Side-chain swaps in a minibinder against a ribose ABC transporter from Microvirga

Target, the Microvirga ribose ABC transporter (possibly a single domain of it): MLKNIDPLLSPDLLMVLRSMGHGDDIAIVDANFPAASMARRLVRLDGLTATDVTNAILSVMPLDDFVPEAAWRMEVVGDPQAEQPIFDEFRAIIGRHEGSTFRLASLERFAFYEGAKAAFAIVSTGERRLYGNIILKKGVVRDR

Starting binder, 64 residues: SLRDQFPSEEAYQAFLEARRKRAEAKYDLWLLRYNIAEYEGIGYDQAIIQKTKRMAAEIEKLLQ

All structures and outcomes described here were computed, and none has been confirmed by experiment.

Trial 1. D28A+Y44F changed two polar contacts. In the binder's first helix, D28 formed a salt bridge with target R109 and a hydrogen bond with target Y113, while the binder's loop residue Y44 hydrogen-bonded to target D79. The variant was strongly disfavored by the calculation and had no reliable docked position. Neither new side chain could make the old polar bonds, a plausible cause, although the trial did not separate the swaps.

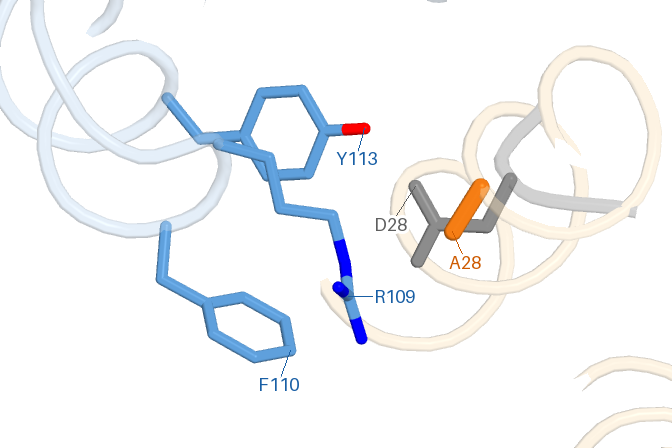
D28A laid onto the parent's pose near target R109, F110 and Y113, with the old side chain in gray, the new one in orange and target residues in blue. The close-ups each come from a single predicted structure, whose polar contacts are dashed; only those that persist from model to model count as bonds in the text.

Trial 2. W30F+Y34H altered two aromatic residues of the first helix, where W30 lay against target N32 and L130, and Y34 against L130. The result was a predicted gain, and this variant became the parent sequence. Both smaller rings kept those partners, while binder R20 lost its contact with target M38 and its hydrogen bond to the target's S37 backbone. Less bulk may have suited the surface around L130, but the contacts alone did not explain the improvement.

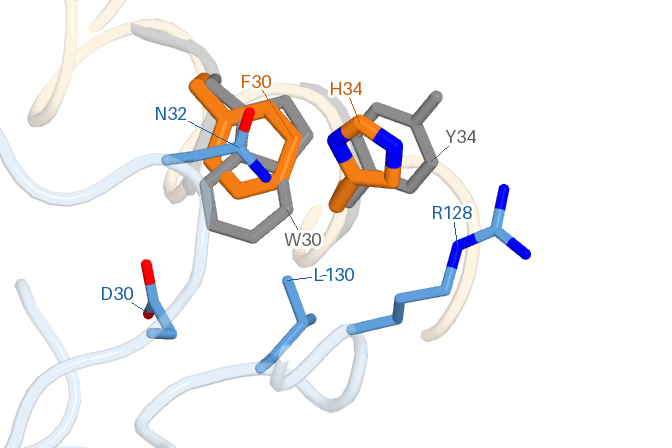
W30F+Y34H beside target D30, N32, R128 and L130.

Trial 3. L32D+Y44F replaced the binder leucine that rested on target V77 and the tyrosine bonded to target D79. The pair ranked far worse, and no trustworthy complex emerged. A short, charged aspartate is a poor partner for valine, and phenylalanine lacks the hydroxyl for bonding to D79, so either swap could have been responsible.

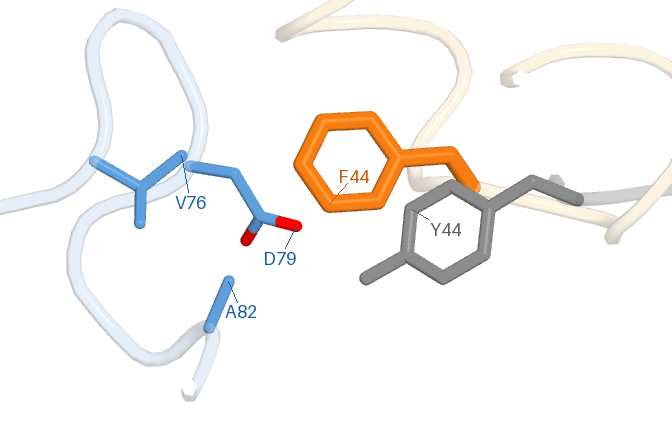
Y44F superimposed on the parent's pose, with target V76, D79 and A82.

Trial 4. E24L acted on a first-helix glutamate that lay against target M38 and Y113 and formed a salt bridge with target K117. The variant was predicted to bind more tightly and was carried forward. Leucine kept M38 and Y113 and also reached target P34. Meanwhile binder E17 took up a salt bridge with K117, and binder R20 regained M38. A hydrophobic side chain probably matched this patch of proline, methionine and tyrosine better than a carboxylate did, especially with another acid available to the lysine.

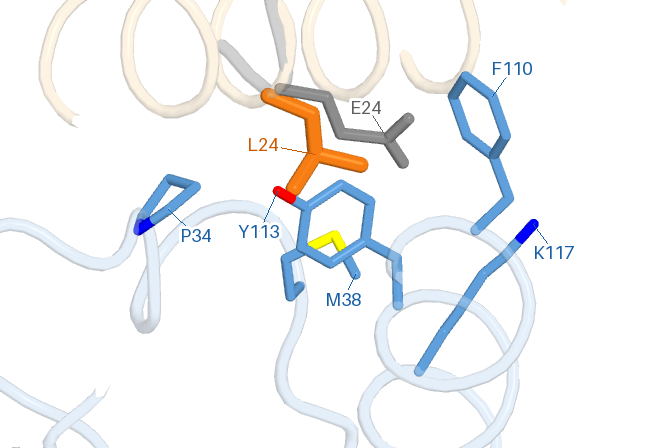
E24L among target P34, M38, F110, Y113 and K117.

Trial 5. N35T+A37E involved two more first-helix positions: N35 hydrogen-bonded to target Y131, and A37 had no lasting contact with the target. The calculation favored the pair, which joined the parent sequence. T35 preserved the bond to Y131 and added contact with target V77, whereas E37 made no consistent contact. Nearby, binder L31 gained target M74, and binder E38 gained contact with target L130 and a hydrogen bond to target Q84. Threonine's combination of hydroxyl and methyl groups plausibly suited this mixed surface, though an indirect contribution from E37 could not be excluded.

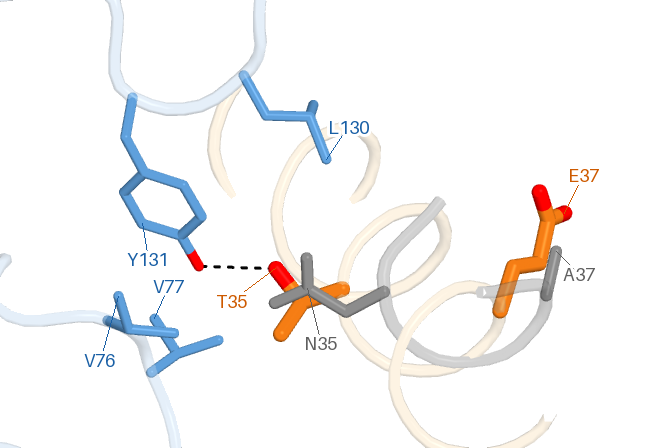
N35T+A37E with target V76, V77, L130 and Y131.

Trial 6. R20A+F30Y changed the binder arginine that lay along target S37, M38 and K117, and the phenylalanine against target N32 and L130. A large predicted loss followed, with no dependable binding pose. Alanine relieved the closeness of two positive charges, R20 and K117, but gave up a long packing surface. That sacrifice, or an awkwardly placed hydroxyl on Y30, may have caused the loss.

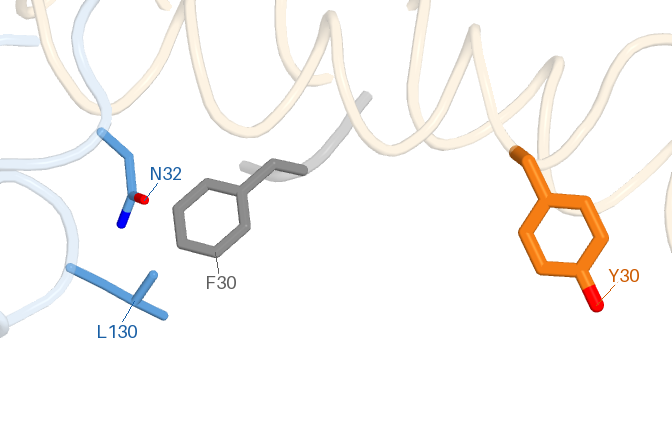
F30Y placed on the parent's pose next to target N32 and L130.

Trial 7. L24V+L31R exchanged two binder leucines, L24 on target P34, M38 and Y113, and L31 on target M74 and Y131. The variant was predicted to bind far more weakly and could not be placed with confidence. Valine has less reach and is less suited to a helix, while arginine brought a charge to a largely nonpolar site. Both were likely liabilities, in unknown proportion.

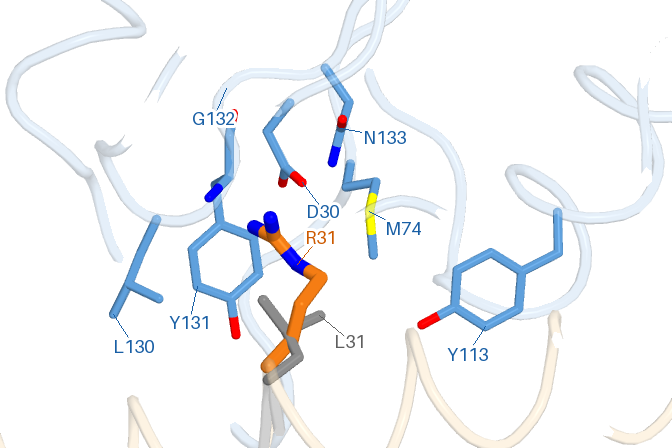
L31R overlaid on the parent's pose amid target D30, M74, Y113, L130, Y131, G132 and N133.

Trial 8. K51G removed a side chain in the binder's second helix that touched target G78. This single swap ranked far worse and left the docking uncertain. So modest a contact hardly accounted for the size of the effect. Glycine makes helices more flexible, and it may have loosened the binder's own structure as well.

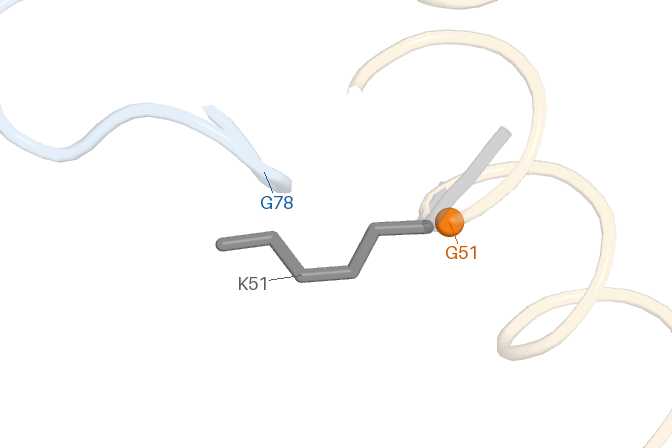
K51G mapped onto the parent's pose beside target G78.

Trial 9. E17Q+L31I neutralized the binder glutamate paired with target K117 and reshaped the leucine on target M74 and Y131. The ranking was essentially unchanged, and the parent sequence was retained. I31 kept both partners, but Q17 no longer held the target. Binder L24, I48 and K51 also lost contact with target P34, D79 and G78, respectively. The E17 salt bridge thus appeared dispensable, and position 31 seemed to accept another hydrophobic residue of the same size.

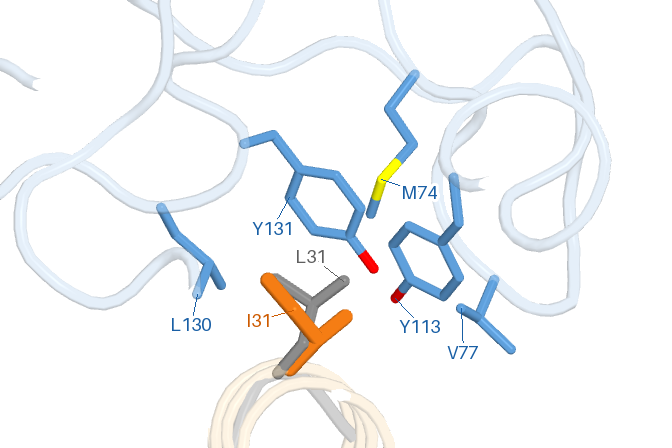
L31I with target M74, V77, Y113, L130 and Y131.

Trial 10. D28A, now on its own, truncated the binder aspartate bonded to target R109 and Y113. It was heavily disfavored by the calculation, and again no credible pose was found. Because nothing else changed, the result marked D28 as a likely anchor, its carboxylate serving both the arginine's charge and the tyrosine's hydroxyl. This swap could have sufficed to explain trial 1, leaving the effect of Y44F unresolved.

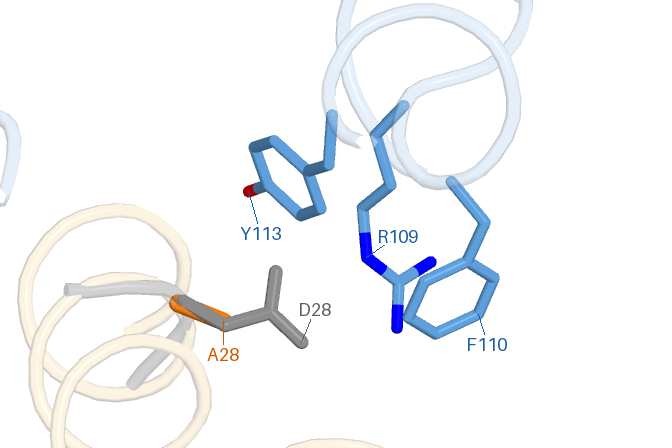
D28A set on the parent's pose, facing target R109, F110 and Y113.

Trial 11. L24Y+T35F put aromatic rings in place of binder L24, on target P34, M38 and Y113, and binder T35, which touched target V77 and bonded to Y131. The predicted loss was large. Y24 kept M38 and Y113 but missed P34, and F35 traded both of threonine's partners for target V76. Binder L31 lost target M74, and binder E38 lost target Q84 and L130, although binder Y39 picked up a hydrogen bond to Q84. One or both rings were probably too bulky for the earlier fit.

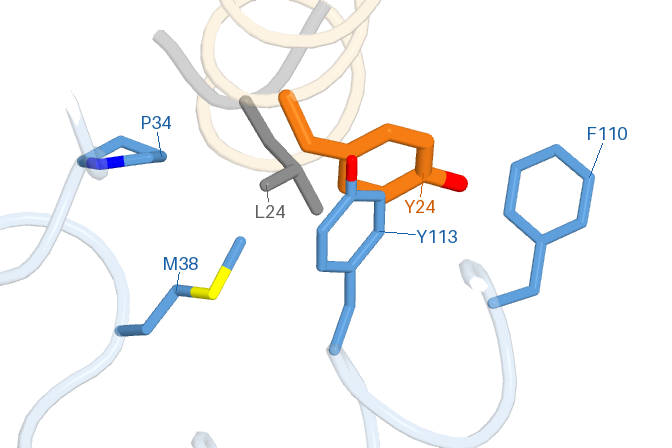
L24Y near target P34, M38, F110 and Y113.

Trial 12. R20L+Y44H replaced the binder arginine along target S37, M38 and K117 and the loop tyrosine that touched and hydrogen-bonded to target D79. The variant ranked much worse, with no well-defined complex. Leucine and histidine are each shorter than the residue they replaced, so lost reach at either site was a possible reason.

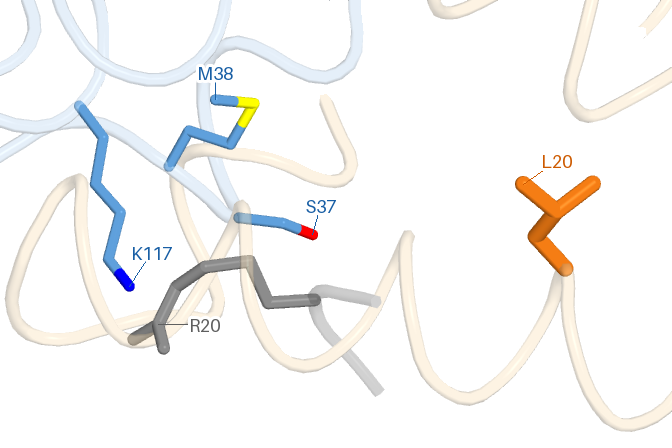
R20L laid over the parent's pose at target S37, M38 and K117.

Trial 13. R20Q+E38P changed the same arginine together with binder E38, which bonded to target Q84 and touched L130. Binding was predicted to be much weaker. Q20 kept target M38 and hydrogen-bonded to the S37 backbone, but no longer touched K117. P38 made no stable contact, and binder K51 lost target G78. Proline lacks the backbone NH that a helix needs, making it a likely culprit, though the glutamine may have shared the blame.

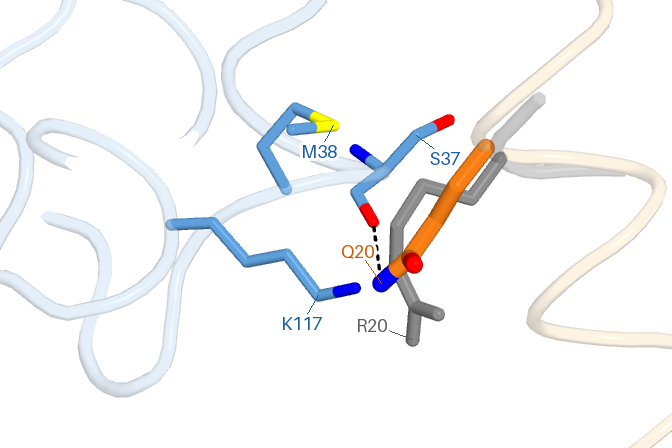
R20Q alongside target S37, M38 and K117.

Trial 14. A23P+Y44L swapped a first-helix alanine resting on target P34 and the tyrosine bonded to target D79. The calculation strongly disfavored the combination, and the binder shifted on the target. P23 touched target P34 and S37, while L44 only grazed D79. Binder R20 came away from target M38 and K117, and binder L31 from target M74. A helix distorted by proline, the missing tyrosine hydroxyl, or both could have produced the shift.

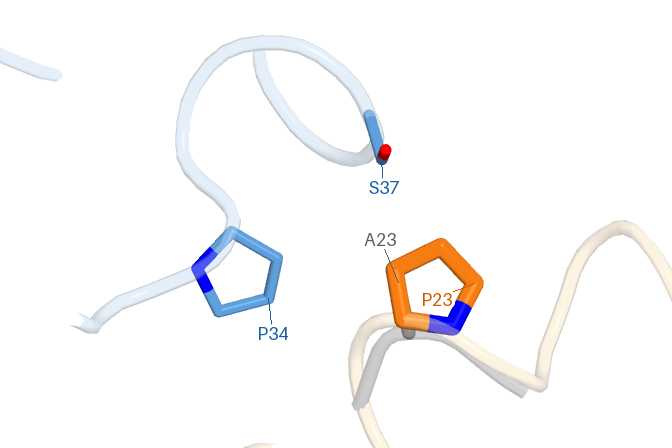
A23P next to target P34 and S37.

Trial 15. R19E+H34G reversed the charge of binder R19, which had no regular target partner, and removed the binder histidine that lay on target L130. No appreciable change was predicted, so the parent sequence stood. E19 likewise had no steady partner, G34 scarcely reached L130, and binder E38 lost its own L130 contact. The ring at position 34 apparently contributed little, and glycine was tolerated here, unlike at position 51.

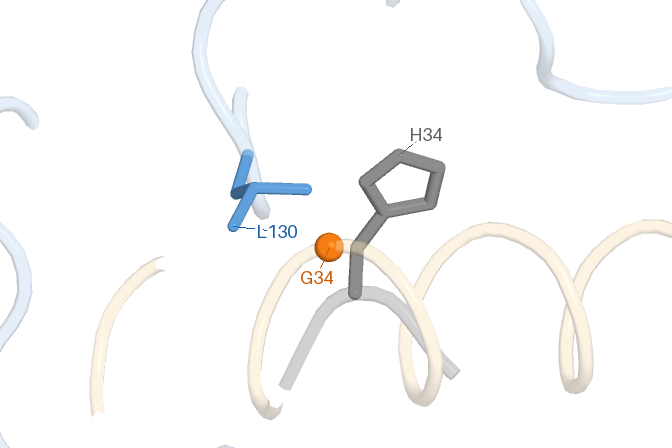
H34G beside target L130.

Trial 16. R20Q+L32E changed the binder arginine on target S37, M38 and K117 and the binder leucine on target V77. The pair ranked far worse. Q20 touched M38 and hydrogen-bonded to K117 and the S37 backbone, while E32 kept V77 and formed a salt bridge with target R109. However, binder L31 lost target M74, and binder E38 lost target Q84 and L130. The new polar bonds may not have repaid the lost packing and the cost of a charge beside valine.

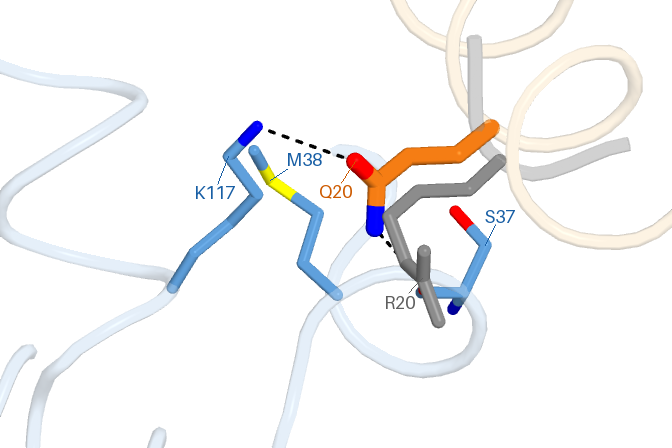
R20Q with target S37, M38 and K117.

The best design overall came from trial 5 and carried E24L+W30F+Y34H+N35T+A37E. It ranked far better than the starting binder, and its interface was predicted with confidence.

Final binder: SLRDQFPSEEAYQAFLEARRKRALAKYDLFLLRHTIEEYEGIGYDQAIIQKTKRMAAEIEKLLQ

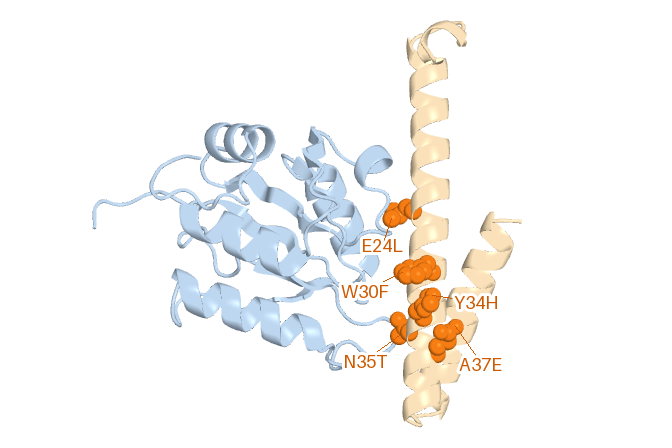
The whole final complex, with the target in pale blue, the binder in pale orange and the side chains that differ from the start as orange spheres.

For this target, the predictions favored an interface carried mainly by the binder's first helix. The clearest preferences, each shown by a single swap, were aspartate over alanine at 28, facing target R109 and Y113, and leucine over glutamate at 24, on target P34, M38 and Y113. Binder Y27, never varied, lay against a broad patch and hydrogen-bonded to target D30 and N133. Paired swaps suggested phenylalanine at 30, leucine or isoleucine at 31, leucine at 32 and a small hydrogen-bonding threonine at 35, together covering target N32, M74, V77, L130 and Y131.

The calculations also favored keeping binder R20, despite the nearby positive charge of target K117, and binder Y44, bonded to target D79, although neither was ever changed alone. Binder positions 17, 19 and 34 appeared permissive. Glycine at 51 was disfavored outright, as were combinations containing proline in the first helix, a charge at 31 or 32, or large rings at 24 and 35. Added polar bonds brought no predicted benefit in variants where the surrounding packing was lost.